Biochemist: The target is a GIY-YIG catalytic domain-containing protein from Herpetosiphon.

Target sequence: MEDQLIPLLRPMTIVPVANLIDQRNAVPAESGIYGWWFKTLPPQVPSAGCLQVDDWTLLHIGISPSGHNPKTTRHLRHRLNDHLSGGANRSTLRMSLGCLLSEQLNLCLAPHGASKYLTFGAGEQRLSHWLTQHTGISWMLHSQPWELKPIILKQYSLPLNINNNDHPFVATLKRLREQAKLQARLE

Starting minibinder: MSEEERKLMRILRRYERKYNVKVKYAKEKLGDGKTYYFLIIIKNGEQLIAVSSSDPDDFLRLMMRQLEGLSPEDRKNDGEIVMKVYEAL

Folding the sequences together gives this model.
């Protein structure tokens, strides 16, 4: 194997989300790439070919900032906070997980607040709790993380990455998300 | 291993002893055809720092910031380390 992806996503340390609740500053305020690891597969999600370290399965990767924009101040800590305590309106990962876990966690996507953002409302707390119980995070700093993401998406099975990903689960996930959004828009 | 890489490794081993850490450095070509530089610092079996870049100047700047985070009182020494790394790349 002449062209190997550096084992950046085979880390010695995967930080359980439960450990980050009181230690958000453990995530550096720097540009980089992260992996989201699962001890429990969400419903329907295939794991064939996914990276595994001990009992963790890598299902999702992301970057911050998302592209070359000289005015951005976005970094890993911002992005991870969106996923850990934001709503589905701020986190593609939360939207996807909430749709997958909707029956198990009694979640309903709906417009909320004056702006009518689509979130799971009070169910967002149940989703956040599920993340603390079942997931962990790894990261690596990188000055231009957008150059690495396409390489990783080509080489790894990442069923929870929607954009620019050829994984066969993407179609199923997109359908679930669109169905939830359509239902939310119905009165 | 080049002479510049040997100089780099001597500097990194000195750093390992001073801060009681293990340092891994790698230079690898990835699927996009670019060469990437990696630095990983491990203490007590845990990954403290993992940095990379395909741009050697960006790598050095990012590495410097992370080294300063470990030893803010050693800013002058860290600057000397970064300059010697720059000469090796």
């Amino acid at each position: 194997m002449e062209d190997q992806l550096i084992p950046l996503l085979r880390p010695m340390t995967i930080v359980p989300v439960a450990n980050l609740i009181d230690q958000r500053n453990a995530v550096p305020a720097e540009s980089g790439i992260y992996g989201w690891w699962f001890k429990t597969l969400p419903p329907q999600v295939p794991s064939a070919g996914c990276l595994q370290v001990d009992d963790w399965t890598l299902l999702h990767i992301g970057i911050s900032p998302s592209g070359h924009n000289p005015k951005t101040t976005r970094h890993l800590r911002h992005r991870l906070n969106d996923h850990l305590s934001g709503g589905a309106n701020r986190s593609t990962l939360r939207m996807s997980l909430g749709c997958l876990l909707s029956e198990q966690l009694n979640l309903c996507l709906a417009p909320h607040g004056a702006s009518k953002y689509l979130t799971f409302g009070a169910g967002e707390q149940r989703l956040s709790h599920w993340l603390t119980q079942h997931t962990g995070i790894s990261w690596m700093l990188h000055s231009q993380p957008w150059e690495l993401k396409p390489i990783i998406l080509k080489q790894y099975s990442l069923p929870l990455n929607i954009n620019n990903n050829d994984h066969p689960f993407v179609a199923t996930l997109k359908r679930l998300r669109e169905q939830a959004k359509l239902q939310a828009r119905l009165e | 291993m080049s002479e510049e890489e040997r100089k780099l490794m001597r500097i990194l081993r000195r750093y390992e002893r001073k801060y009681n850490v293990k340092v891994k450095y790698a230079k690898e070509k990835l699927g996009d055809g670019k060469t990437y530089y990696f630095l990983i610092i491990i203490k007590n079996g845990e990954q403290l720092i993992a940095v990379s870049s395909s741009d050697p100047d960006d790598f050095l700047r990012l590495m410097m910031r992370q080294l300063e985070g470990l030893s803010p009182e050693d800013r002058k020494n860290d600057g000397e380390i970064v300059m010697k790394v720059y000469e090796a790349l």

Structural biologist: All the structures and binding effects here are computed, not measured.

Biochemist: The first step makes L30Q and S53H in the binder. Is predicted binding up, down or flat?

Structural biologist: Down sharply. Binder L30, on strand 1, rests against target I151, and binder S53, on strand 3, hydrogen-bonds to target S143. The variant cannot be placed reliably, so its contacts are unknown. Glutamine may suit a hydrophobic neighbour poorly, or histidine may be too bulky, but their effects can't be separated. The starting design remains the baseline.

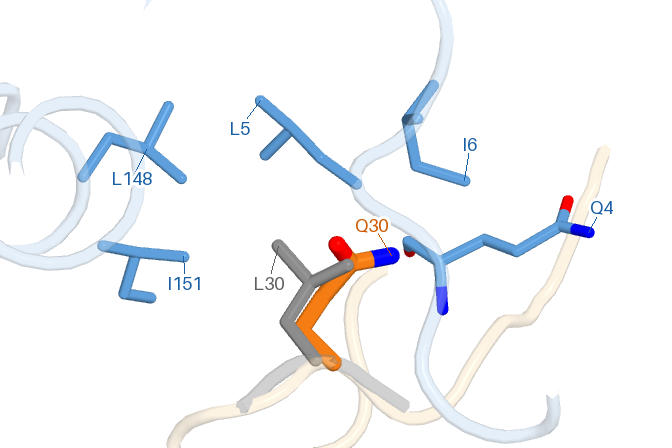
L30Q laid onto the earlier pose, with the old side chain gray, the new one orange, and target residues including L5, L148 and I151 blue. The close-ups each come from a single predicted structure, whose polar contacts are dashed; some don't hold up in repeat predictions, and the text doesn't count them.

Biochemist: Does D32W favour or disfavour binding?

Structural biologist: It is predicted to disfavour binding strongly. Binder D32 sits in a loop touching target I151, and with tryptophan no dependable complex emerges. A hydrophobic ring beside isoleucine sounds attractive, but this loop may need aspartate's small size or its readiness to form turns.

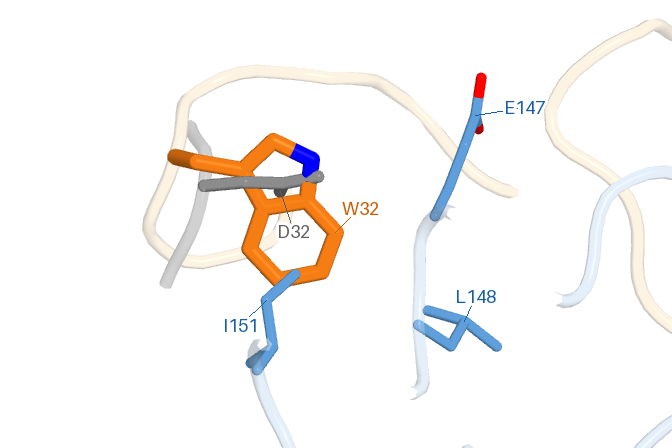
D32W beside target E147, L148 and I151.

Biochemist: How would Y36M with Q47I change the interaction?

Structural biologist: It would be expected to weaken it greatly. Binder Y36, on strand 2, lies against target H142, E147 and L148, while binder Q47, on strand 3, only grazes target P11, M12, T13 and W139. The new arrangement is uncertain. Methionine may be a poor replacement for the broad aromatic face, though losing the glutamine could also matter.

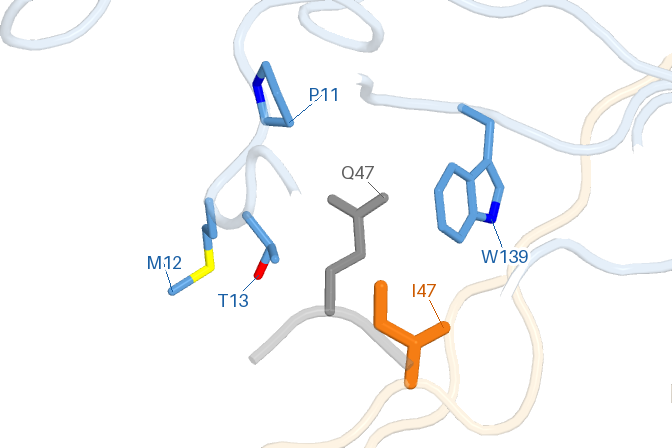
Q47I laid onto the earlier pose, near target P11, M12, T13 and W139.

Biochemist: Good or bad for binding: V51I with S53A?

Structural biologist: Good, by the prediction, and both enter the baseline. On binder strand 3, I51 keeps valine's contact with target L141 using a slightly larger hydrophobic group. Binder A53 gives up serine's hydrogen bond to target S143 and just brushes target H142 and S143, but binder D58 now hydrogen-bonds to that serine. Snugger packing or the change of partner could explain the gain.

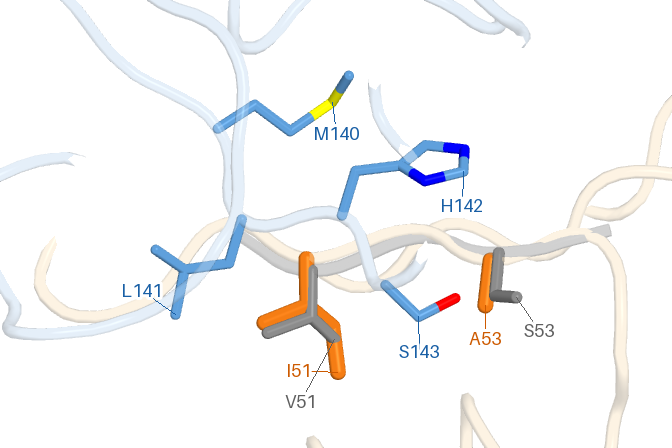
V51I and S53A with target M140, L141, H142 and S143.

Biochemist: From that baseline, does E28A with L48F send binding up, down or nowhere?

Structural biologist: Far down, as modelled. On binder strand 1, E28 touches target Q4, whereas A28 touches target L5. Binder L48, on strand 3, has no lasting contact, but F48 reaches target P11 and M12. The binder shifts, its I42 leaving target M12 and its A50 and S52 leaving target M140. The new contacts seem to come at the expense of existing ones, and neither substitution is kept.

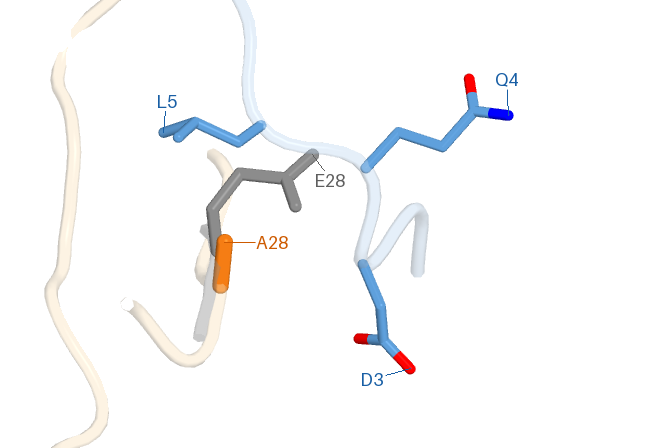
E28A near target D3, Q4 and L5.

Biochemist: Is binding favoured or disfavoured by L60F?

Structural biologist: Neither, as predicted binding is about the same. This position on binder helix 2 makes no consistent contact with the target as leucine or phenylalanine. The baseline keeps leucine.

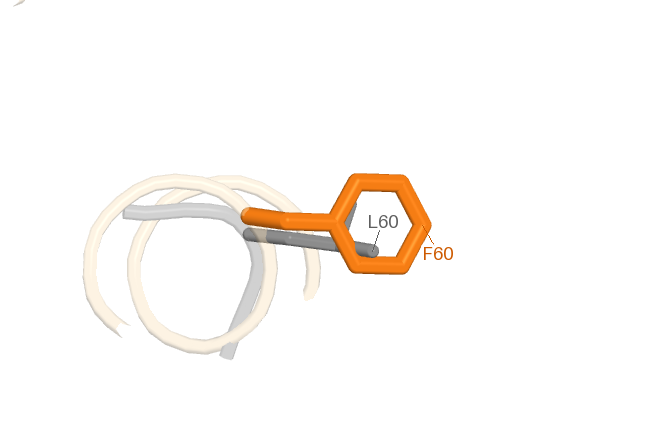
L60F, with no target residue close enough to draw.

Biochemist: What would D32E with D58G do to the interaction?

Structural biologist: It would weaken it severely, according to the prediction. Binder D32 touches target I151, and binder D58, on helix 2, supplies the hydrogen bond to target S143. The variant has no trustworthy placement. Glycine removes that bonding side chain and can destabilise a helix, while glutamate, like tryptophan earlier, enlarges position 32. Either could be responsible.

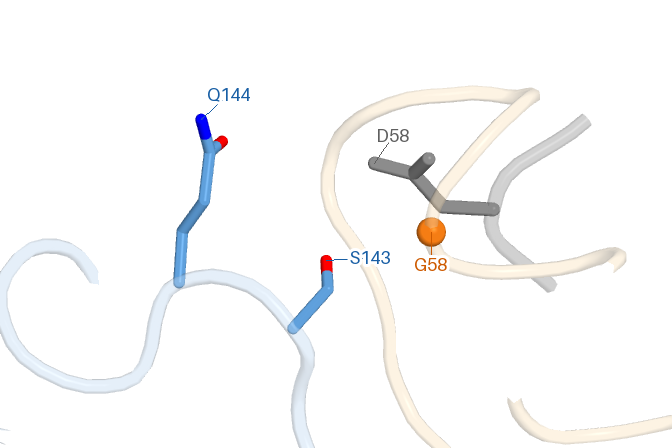
D58G near target S143 and Q144.

Biochemist: Is L48F on its own good or bad for binding?

Structural biologist: Neither good nor bad in the model, so it isn't retained. Here neither side chain holds a contact with the target. The earlier drop therefore seems to involve E28A, alone or in combination with L48F.

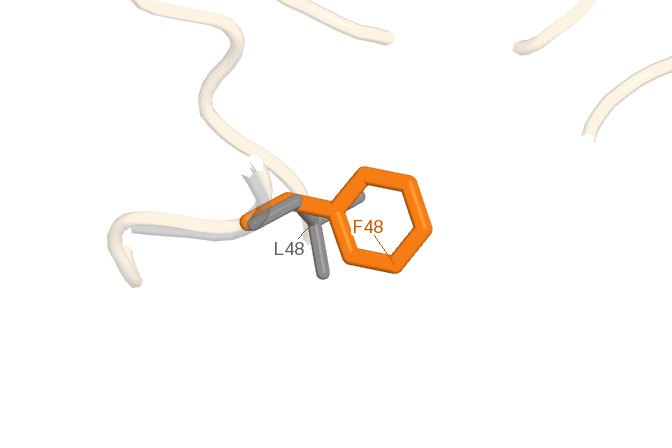
L48F, with no target residue within drawing range.

Biochemist: Binding after F38V: up, down or flat?

Structural biologist: Predicted binding goes a long way down. Binder F38, on strand 2, nestles against target L5 and M140, and the valine variant finds no convincing fit. Valine is hydrophobic and suits strands, but is probably too short to bridge those side chains.

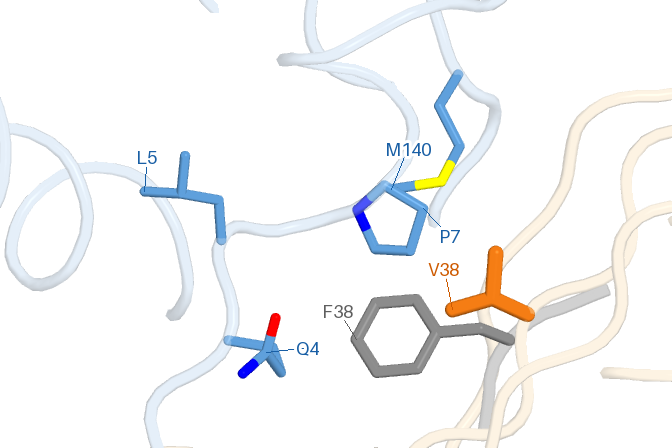
F38V with target Q4, L5, P7 and M140.

Biochemist: Would S54Y work for or against binding?

Structural biologist: Heavily against, the prediction says. Binder S54, in a loop, hydrogen-bonds to target E147. With tyrosine, the binding geometry is unresolved. It still has a hydroxyl, but at the far end of a large ring, so it probably cannot reproduce serine's close approach.

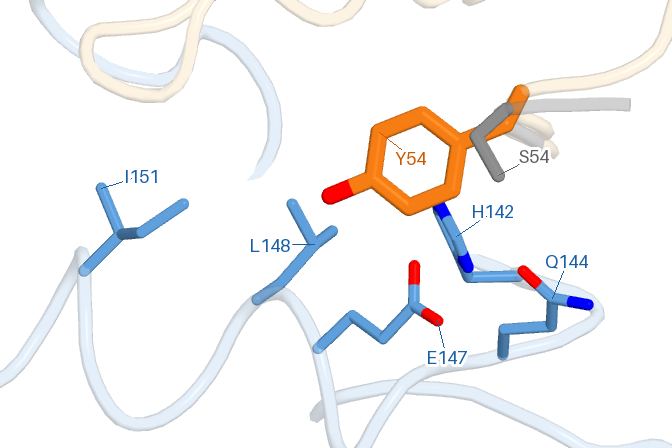
S54Y among target H142, Q144, E147, L148 and I151.

Biochemist: How would E73K alter the interaction?

Structural biologist: It is predicted to strengthen it, and K73 joins the baseline. Neither residue at this position on binder helix 3 steadily touches the target. Elsewhere, binder A50 and S52 lose contact with target M140, and binder L62 with target H142, so the contacts don't explain the gain. The charge reversal might act at a distance or within the binder, but that is conjecture.

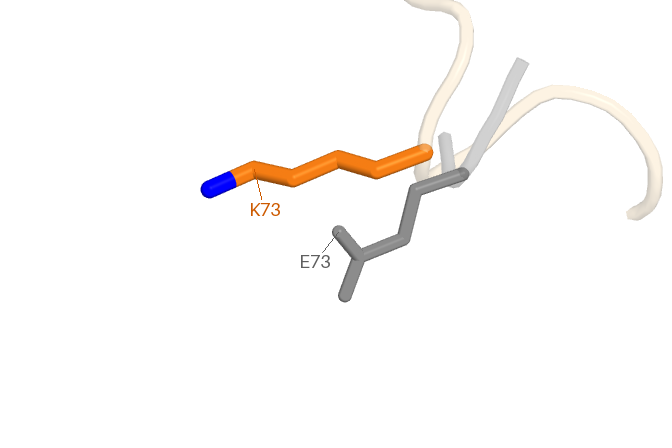
E73K, with no target residue near enough to show.

Biochemist: Take I51M with L62G. Good or bad?

Structural biologist: Very bad for predicted binding. Binder I51 on strand 3 and binder L62 on helix 2 both press against target L141, and the variant can't be positioned with confidence. Flexible methionine may support the strand less well, while glycine strips away a hydrophobic side chain and may loosen the helix. This step doesn't tell those effects apart.

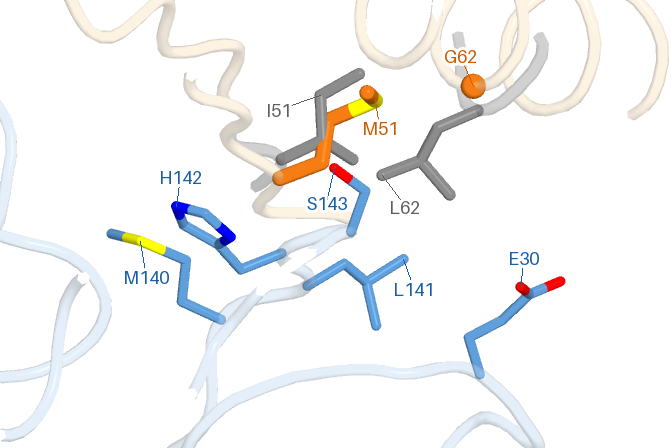
I51M and L62G with target residues including E30, L141 and H142.

Biochemist: With K24W and E28A, does binding rise, fall or stay flat?

Structural biologist: It rises in the model, and both substitutions on strand 1 are carried forward. Binder K24 has no persistent contact, whereas W24 lies across target P7, L8 and P11, a nonpolar patch well suited to a broad ring. Binder E28 hydrogen-bonds to the backbone of target M1 before this step, and A28 touches target Q4 instead.

Binder F38 also gains target L8, and binder Q47 gains hydrogen bonds to the backbone of target T13 and W139. Binder Y36 loses target H142, and binder I40 and A50 lose target P7. The tryptophan is a plausible source of the gain, but it is never tested alone.

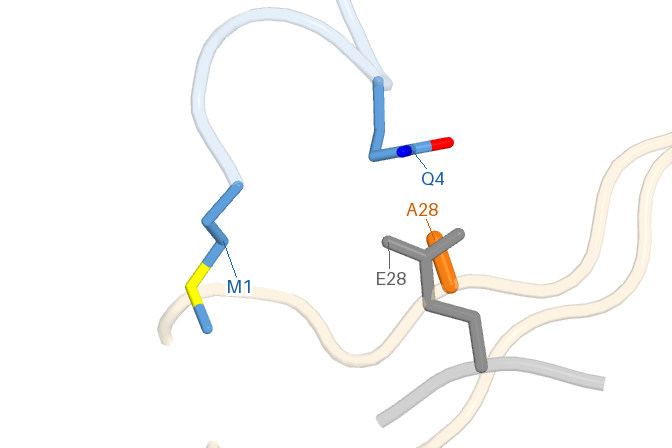
E28A beside target M1 and Q4.

Biochemist: Do L48F and L60F together favour or disfavour binding?

Structural biologist: They strongly disfavour modelled binding. Neither position engages the target steadily before or after, though binder Y36 loses its contact with target E147. Each substitution is about neutral alone on an earlier baseline. Together the rings may crowd the binder's interior, or the current baseline may tolerate them less well.

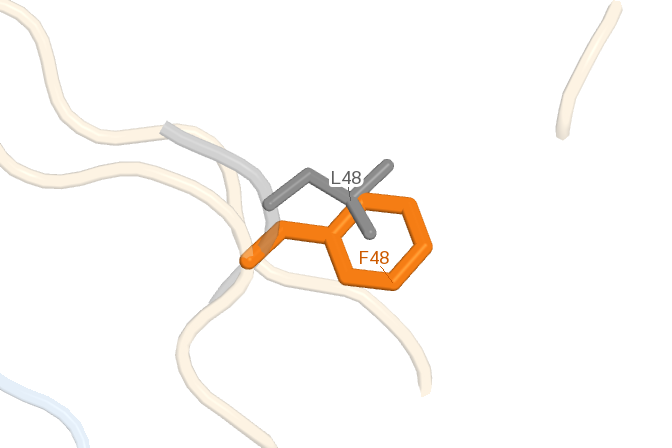
L48F, with no target residue close enough to appear.

Biochemist: How would the interaction respond to D78L?

Structural biologist: I'd expect it to be much weaker, going by the prediction. Binder D78, on helix 3, has no regular partner on the target, and the leucine variant yields no reliable complex. The contacts offer no explanation, though the aspartate might support the binder's own fold.

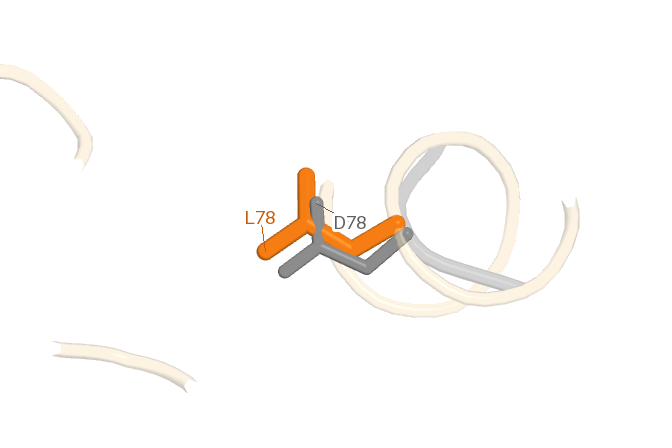
D78L laid onto the earlier pose, with no target residue in drawing range.

Biochemist: Is V82L good or bad for binding?

Structural biologist: Bad, as computed, though less so than D78L. This position, also on binder helix 3, lacks a stable target contact with either side chain. Binder F38 picks up target L5, which doesn't account for a decline. Valine stays.

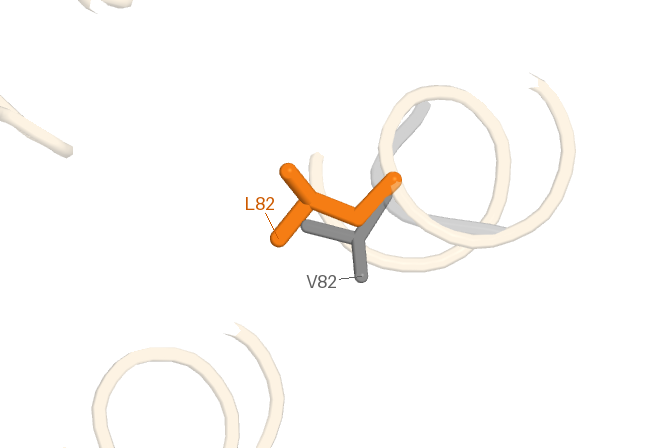
V82L, with no target residue near enough to draw.

Biochemist: Up, down or flat after Y19H with L48F?

Structural biologist: Predicted binding is down, so the baseline stands. Neither position 19, on binder helix 1, nor position 48 maintains contact with the target before or after. Altered packing within the binder is possible, but neither substitution can be singled out.

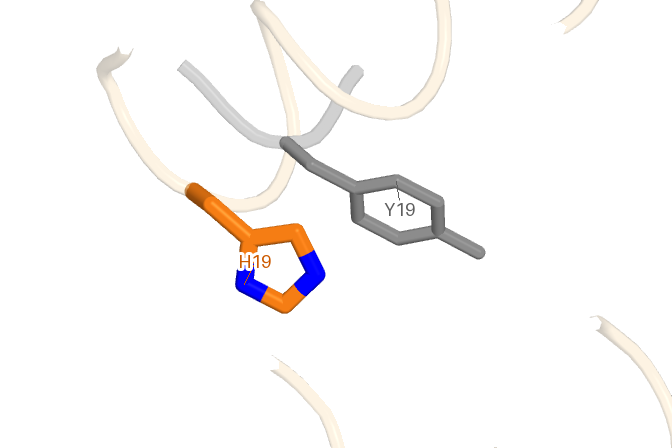
Y19H, with the old binder laid onto the new pose and no target residue close enough to show.

Biochemist: Which design comes out best overall?

Structural biologist: The one carrying K24W, E28A, V51I, S53A and E73K. Its predicted binding is far better than the starting design's, and its interface is modelled with confidence.

Final sequence: MSEEERKLMRILRRYERKYNVKVWYAKAKLGDGKTYYFLIIIKNGEQLIAISASDPDDFLRLMMRQLEGLSPKDRKNDGEIVMKVYEAL

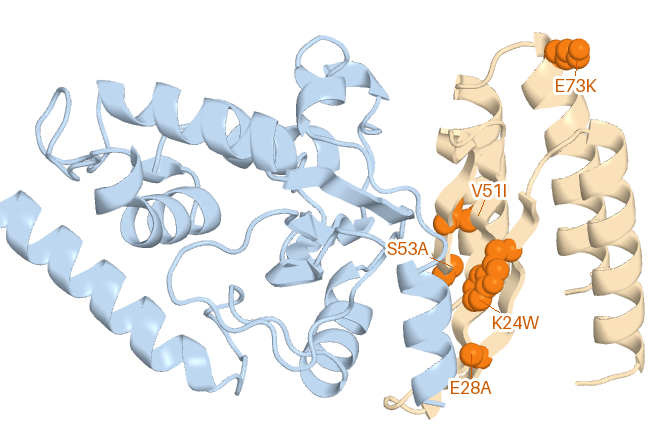
The final complex, with the target pale blue, the binder pale orange and the side chains that differ from the start as orange spheres.

Biochemist: What does this target want from a binder?

Structural biologist: The predictions favour a strand paired with the target's own, binder A50 and S52 making backbone hydrogen bonds to target L141. Hydrophobic I51 and L62 on the binder, together with Q66, surround that leucine. They also favour aromatic faces against the target's helices and adjoining loop: binder W24 on target P7, L8 and P11, binder F38 on target L8, and binder Y36 on target E147 and L148. Aliphatic side chains extend the cover, with binder L30 on target L5 and I151, and binder I40 on target P11 and M12.

Around that packing, the favoured design meets the target's acids with positive charges or a small hydroxyl. Binder K34 and S54 engage target E147, and binder R65 forms a salt bridge with target E30. Binder Q47 offers an amide to the backbone of target T13 and W139.

The predictions argue against bulk at binder positions 32 and 54 and against shrinking F38. Less certainly, since those substitutions come in pairs, they favour keeping binder position 53 small and preserving L30, Y36, D58 and L62. Away from the interface, they favour K73, D78 and V82 in the binder, and disfavour phenylalanine at both 48 and 60 at once.